# Nanobody mutants against a Clostridiaceae glutaredoxin domain-containing protein

Target, a glutaredoxin domain-containing protein from Clostridiaceae: MKYLLITSKGCNRCEIAKKLLEENGMEFKEVDAFSPEGIDAILTYNTNTNPAIIDTINKRVYSISEFREFIRLKNI

Starting nanobody (both chains are numbered sequentially): QVQLVETGGGLVQPGGSLKLSCAASGSISGVNVMGWYRQAPGKQRELVATMESDGVIYSEDSVKGRFTISRDNAKNTVYLQMNSLKPEDTAVYYCNALFAGGGFRPYWGQGTQVTVSS

This is the structural model for those sequences.
């Protein structure tokens, strides 16, 4: 599993992030931000975006807009 | 912004009890999860217990049944009741608060020393 999708209840944009990953065929695990695993990920990667898309291999954090741009650049 | 100050640490004999407090300088009414971590000399900081705003609690297996996290919103304070203390519980205990507005915002206290020794 390459990506973690950090989500939380009450998150307005979390379904958007999930669809973005699914539509682009990304292997990911959805993790509740407030679970022990989610908190550990937030602290480890210094995550300051909500929701957060974490590339665990390259150790990089994306917001939704950053991930869209990453996908766009990857396809040119 | 929120500042966190831990109190209640000290020296206690094995089998004893302590209650740690974490007082916040600002309101914690919007906090999404509060937690306690500990770090023993020469070891990595480890999770002890967390409490979500809806009351969901998680505890590390080594402290289950012995430690209880609680909070008092009127006092802007979170607590860790520690019973049946063992020498391996010796560590600096840190309070953490996590807010999840437009972005995740963690805050840490400075820590309080707990020493369990005869």
């Amino acid at each position: 599993m390459k990506y973690l999708l950090i989500t939380s209840k009450g998150c307005n944009r979390c379904e958007i992030a999930k669809k973005l990953l699914e539509e682009n065929g990304m292997e990911f695990k959805e993790v509740d931000a407030f679970s022990p695993e989610g908190i550990d990920a937030i602290l480890t990667y210094n995550t300051n975006t909500n929701p957060a898309i974490i590339d665990t291999i390259n150790k990089r954090v994306y917001s939704i807009s950053e991930f869209r741009e990453f996908i766009r650049l990857k396809n040119i | 912004q929120v500042q966190l100050v831990e109190t209640g640490g000290g020296l206690v004999q094995p089998g004893g009890s302590l209650k740690l407090s974490c007082a916040a300088s600002g309101s914690i009414s919007g906090v999404n999860v509060m937690g306690w971590y500990r770090q023993a000399p020469g070891k990595q900081r480890e999770l002890v217990a967390t409490m979500e705003s809806d009351g969901v609690i998680y505890s590390e297996d080594s402290v289950k049944g012995r430690f209880t996290i609680s909070r008092d919103n009127a006092k802007n304070t979170v607590y860790l009741q520690m019973n049946s203390l063992k020498p391996e519980d010796t560590a600096v205990y840190y309070c953490n608060a996590l807010f999840a507005g437009g972005g995740f915002r963690p805050y840490w206290g400075q820590g309080t020393q707990v020493t369990v020794s005869s």

All structures and binding changes here are computed predictions, unconfirmed by measurement.

## 1. G102H and F104S

Both replacements fall in the binder's CDR3. G102 grazes the target's N48–N50 loop, while F104 nestles among target I6, A33, I42, T47, T49 and N50. If I had to sum up the prediction in two words, they'd be "far worse".

The mutant has no reliable pose. Removing a large ring from a partly hydrophobic pocket is a plausible cause, though H102 may contribute.

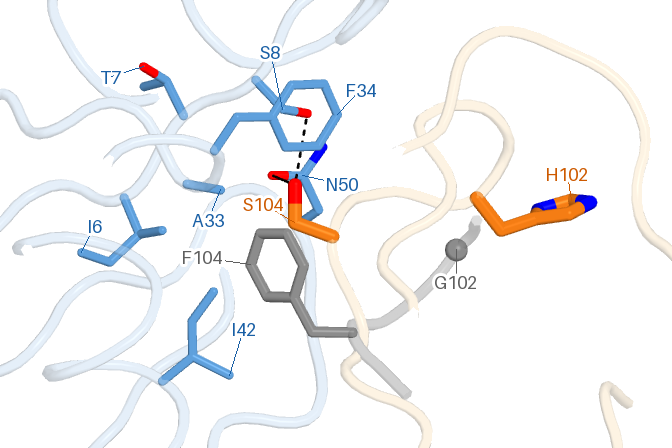
F104S and G102H near target I6, A33, F34, I42 and N50, with old side chains gray, new ones orange and target residues blue. Throughout, dashed lines are the polar contacts of just the one model drawn; the description keeps to bonds found in a majority of the models.

## 2. L98T and P106S

In CDR3, L98 rests against target F34 and I42, and P106 against L43 on the target helix. The computed verdict on this mutant is roughly neutral for binding, and the parent sequence stays.

T98 only skims target F34, I39 and I42, while S106 still meets L43. Binder V31 takes over from N32 against target F34, which may offset the thinner packing.

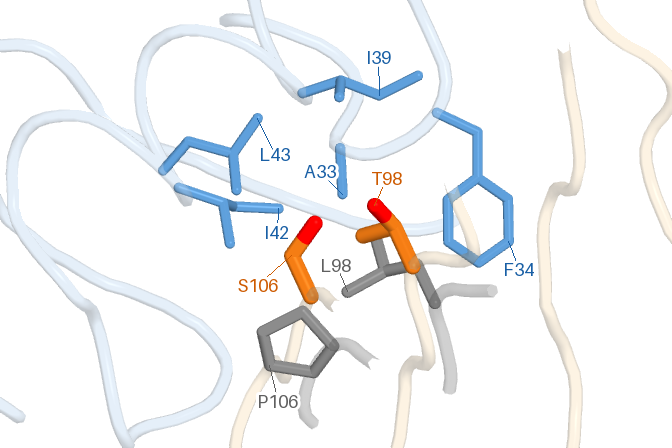
L98T and P106S beside target F34, I39, I42 and L43.

## 3. E52D and Y58A

In CDR2, E52 lies against target F34, close to the like charge of target D32, and Y58 covers target P36. For the binder in complex with the target, this pair is predicted to reduce affinity, so it is dropped.

D52 hardly reaches F34. A58 still touches P36, but binder L47 no longer does, and G101 loses its hydrogen bond to target N50. Shortening both side chains probably costs more than the new contacts elsewhere return.

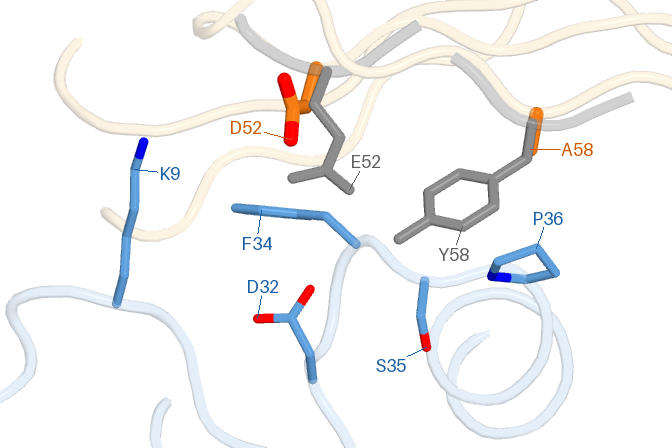
E52D and Y58A with target D32, F34 and P36.

## 4. N32G and E52Q

N32 in CDR1 and E52 in CDR2 both lean on target F34, with E52 near the acidic target D32. The pair appears beneficial to predicted binding, and this mutant becomes the parent sequence.

G32 has little contact with F34, but Q52 keeps its packing and hydrogen-bonds to the F34 backbone. In CDR3, a backbone bond to target N50 shifts from A100 to G102. A neutral amide plausibly relieves the repulsion while keeping glutamate's reach, although its effect cannot be separated from that of N32G.

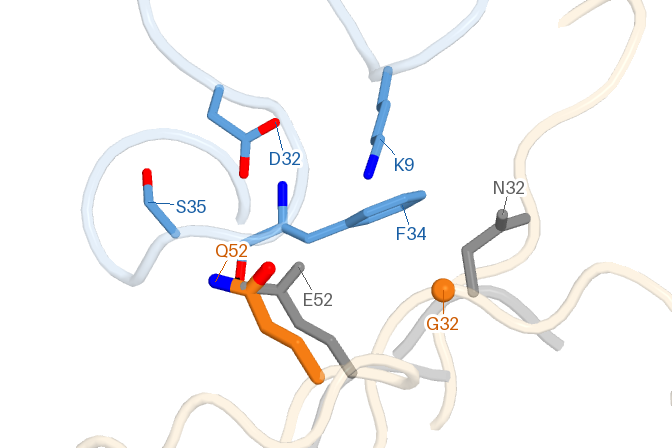
E52Q and N32G near target K9, D32 and F34.

## 5. Y58F and F104E

Binder Y58 sits on target P36, and F104 fills the pocket lined by target I6, A33, I42, T49 and N50. It would seem that these replacements leave predicted affinity far lower, and neither is kept.

No dependable pose emerges. Y58F removes only a hydroxyl, so the likelier cause is the cost of burying a carboxylate where the phenyl ring was.

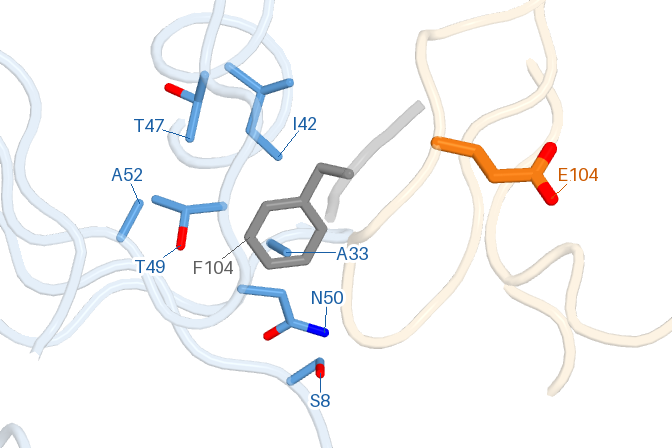
F104E, laid onto the parent sequence's pose, among target A33, I42, T49 and N50.

## 6. G102A and P106G

In CDR3, G102 makes a backbone-to-backbone hydrogen bond with target N50, and P106 contacts target L43. Per the model, binding moves downward relative to the parent sequence, which stands.

A102 preserves the bond, but G106 barely reaches target I42 and L43. Binder Y37, T50 and N96 gain contacts along the target helix, while F104 loses target T49. Glycine at 106 may give up packing and make the loop too flexible.

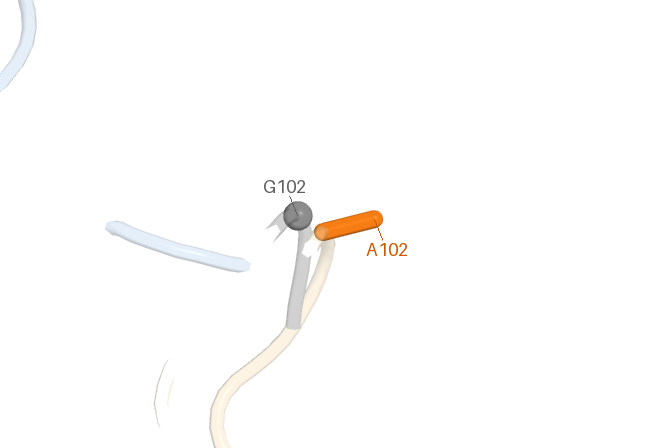
Close-up of G102A, with no target residue near enough to draw.

## 7. Y58L and P106A

Binder Y58 and P106 touch target P36 and L43, respectively. In short, the prediction is much worse, and the mutant is set aside.

L58 and A106 keep those partners, and F104 even gains contacts. However, binder V33 loses target I39, Y37 loses L43, and Q52 loses its bond to the F34 backbone. Since serine at 106 is tolerated in mutant 2, I suspect the missing ring at 58.

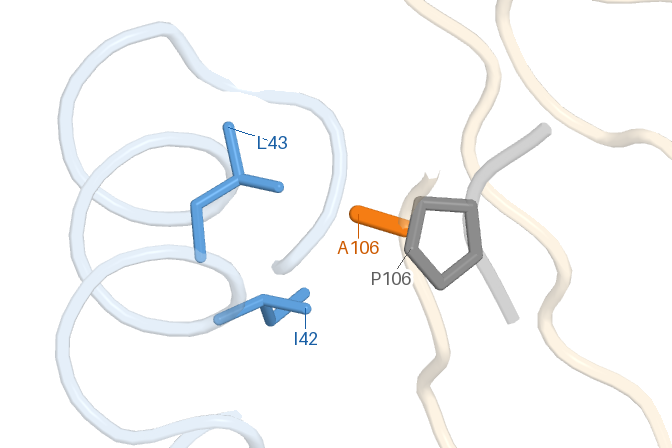
P106A beside target I42 and L43.

## 8. G32S and Q52R

Binder G32 brushes target F34, while Q52 both lies against it and bonds to its backbone. The modelled verdict is strongly destabilizing for binding, so the parent sequence is unchanged.

S32 and R52 both contact F34, and R52 forms a salt bridge with target D32 in place of the backbone bond. These favorable-looking contacts do not explain the size of the loss. Arginine may simply be too bulky here.

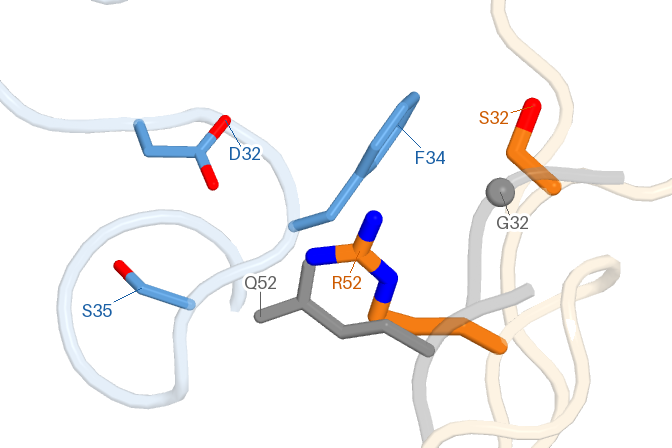
Q52R and G32S near target D32, F34 and S35.

## 9. Y58F and F104S

Binder Y58 lies over target P36, and F104 occupies the pocket between the target's I6, A33, I42 and N50. This mutant is predicted to reduce affinity sharply and is not carried forward.

The model cannot place the binder with confidence. The same happens in mutants 1 and 5, and the feature all three share is loss of F104, which suggests that this ring anchors the complex.

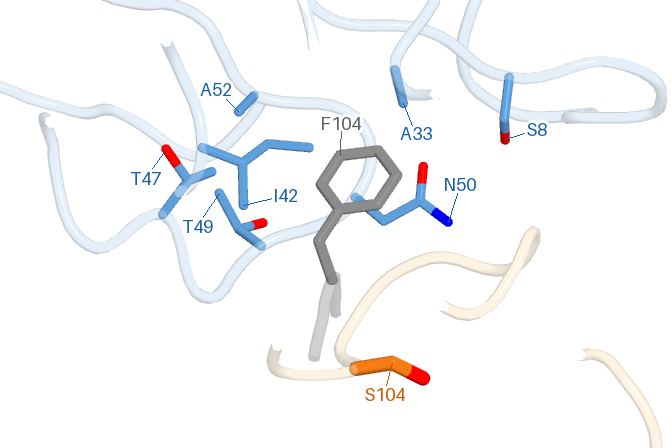
F104S, overlaid on the parent sequence's pose, among target A33, I42, T49 and N50.

## 10. G103R and P106V

In CDR3, G103 lightly touches the target's N48–N50 loop, and P106 meets target L43. Together the replacements appear beneficial to computed binding, and both enter the parent sequence.

R103 lies along target N48 and V106 keeps the L43 contact, though G102 loses its bond to N50. Arginine's long chain probably adds contact with the polar loop, and branched, nonpolar valine suits a leucine neighbor. Either could account for the gain.

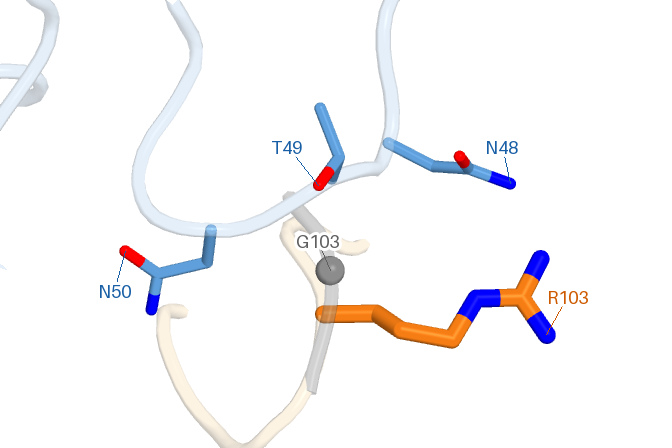
G103R beside target N48, T49 and N50.

## 11. A100M and G101T

In CDR3, A100 touches target F34, and the G101 backbone hydrogen-bonds to target N50. It would seem that the pair leaves modelled affinity much lower, so it is discarded.

M100 reaches target S8, F34 and N50, and R103 gains a hydrogen bond to target N48, but T101 makes no lasting contact. Methionine may crowd the site, or β-branched threonine may strain the turn.

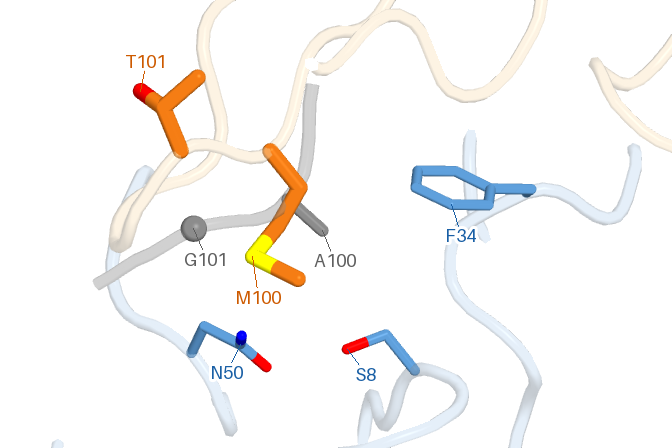
A100M and G101T near target S8, F34 and N50.

## 12. V33F and R103S

V33 in CDR1 sits against target F34 and I39, and R103 in CDR3 against target N48. Per the model, binding falls steeply, and the parent sequence is retained.

F33 keeps the same partners, while S103 only grazes the target loop. Binder L98 gains packing, but F104 loses target N48 and D54 loses its salt bridge to target K9. A bulky ring at 33 may shift the binder just as serine weakens its hold on the loop.

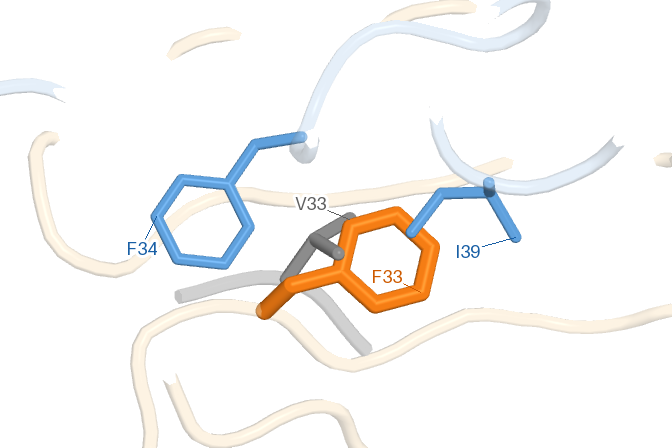
V33F against target F34 and I39.

## 13. V33L and L98V

Binder V33 contacts target F34 and I39, and L98 bridges target F34 and I42. Summed up in a word, the prediction is "worse", so neither replacement stays.

L33 keeps its partners, V98 meets I39 instead of I42, and F104 loses target N48. Similarly sized threonine at 98 is tolerated in mutant 2, so enlarging position 33 is the likelier problem, consistent with mutant 12.

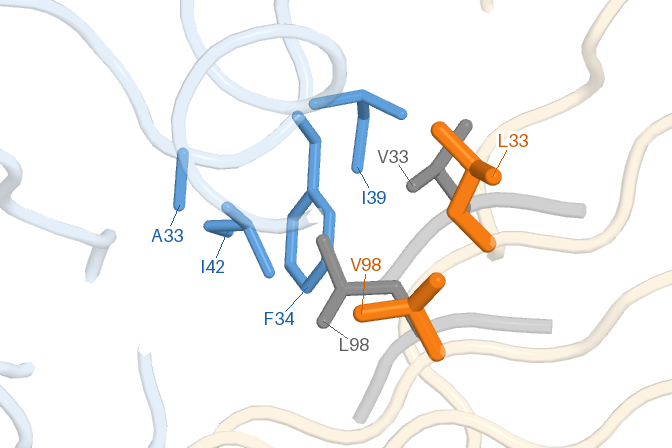
L98V and V33L among target A33, F34, I39 and I42.

## 14. Y58F and G101Q

Y58 in CDR2 covers target P36, and G101 in CDR3 bonds through its backbone to target N50. The computed verdict is stabilizing for binding, making this mutant the parent sequence.

F58 stays on P36. Q101 has no persistent target contact, but its neighbors A100 and G102 both gain backbone bonds to N50, so it may help by reshaping the loop. The result also points to the F104 replacements, rather than Y58F, as the trouble in mutants 5 and 9.

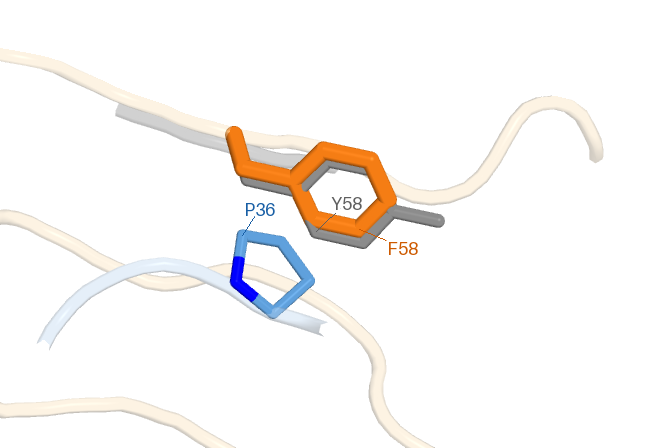
Y58F over target P36.

## 15. F58L and R103K

Binder F58 rests on target P36, while R103 lies along target N48 and hydrogen-bonds to it. In the complex, this pair is predicted to lower affinity greatly, and it is rejected.

L58 still touches P36, and K103 touches N48 without the hydrogen bond. Lysine keeps the charge but lacks arginine's broad guanidinium group. Leucine at 58 also features in the large loss of mutant 7, suggesting that proline is better matched by a flat ring.

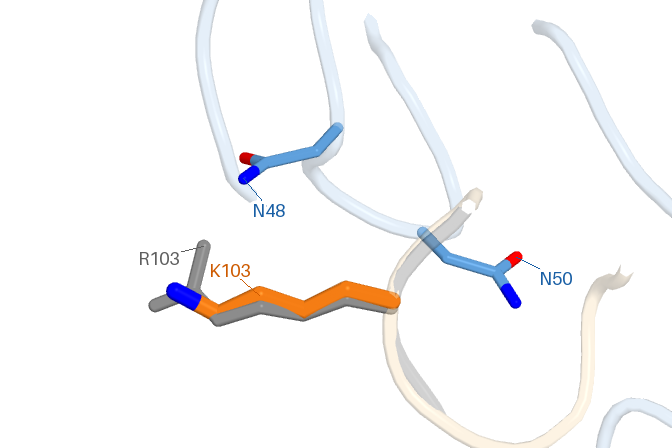
R103K near target N48 and N50.

## 16. F58Y and G102R

Binder F58 contacts target P36, and the G102 backbone bonds to target N50. The pair appears largely inconsequential for predicted binding, and the parent sequence stays.

Y58 still covers P36, while R102 only brushes N50. Binder A100 also loses its bond to N50, but Q101 gains one. The loop seems able to trade backbone bonds, and either ring appears to serve at 58.

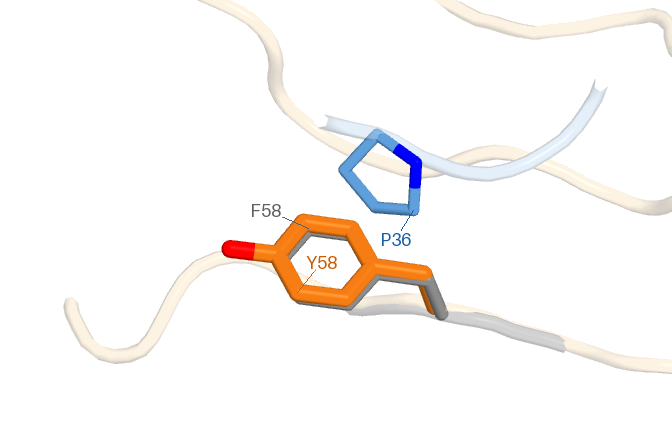
F58Y over target P36.

## What this target wants from a binder

The best design is mutant 14, which carries N32G, E52Q, Y58F, G101Q, G103R and P106V. It has a confidently modelled interface and is predicted to bind far better than the start.

Final sequence: QVQLVETGGGLVQPGGSLKLSCAASGSISGVGVMGWYRQAPGKQRELVATMQSDGVIFSEDSVKGRFTISRDNAKNTVYLQMNSLKPEDTAVYYCNALFAQGRFRVYWGQGTQVTVSS

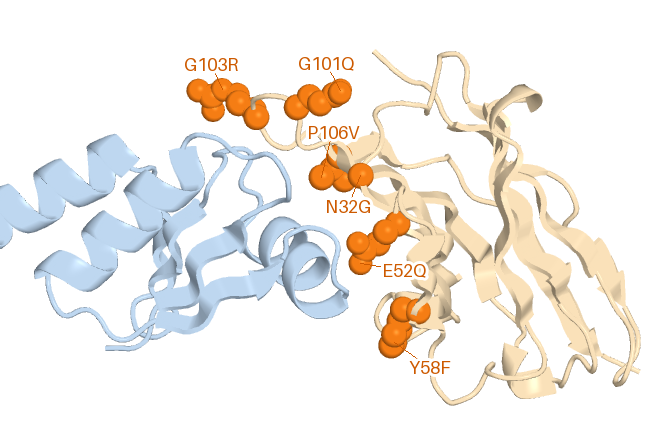
The whole final complex, with the target pale blue, the binder pale orange and side chains that differ from the start as orange spheres.

Above all, the predictions favor phenylalanine at binder position 104, in the pocket formed by target I6, A33, I42 and the N48–N50 loop. They also favor an aromatic ring at 58 over target P36, and neutral glutamine at 52, bonding to the target F34 backbone near acidic D32.

Nonpolar contacts complete the modelled interface: binder V33, L98 and A100 surround target F34, L47 meets P36, and Y37, V106 and W108 meet L43. Along the target's polar loop, the predictions favor arginine at 103 against N48 and a CDR3 backbone able to bond to N50.

They disfavor serine or glutamate at 104, leucine or alanine at 58, aspartate or arginine at 52, larger residues at 33, serine or lysine at 103, and the A100M and G101T pair. Every mutant combines two replacements, so each single-position preference remains an inference.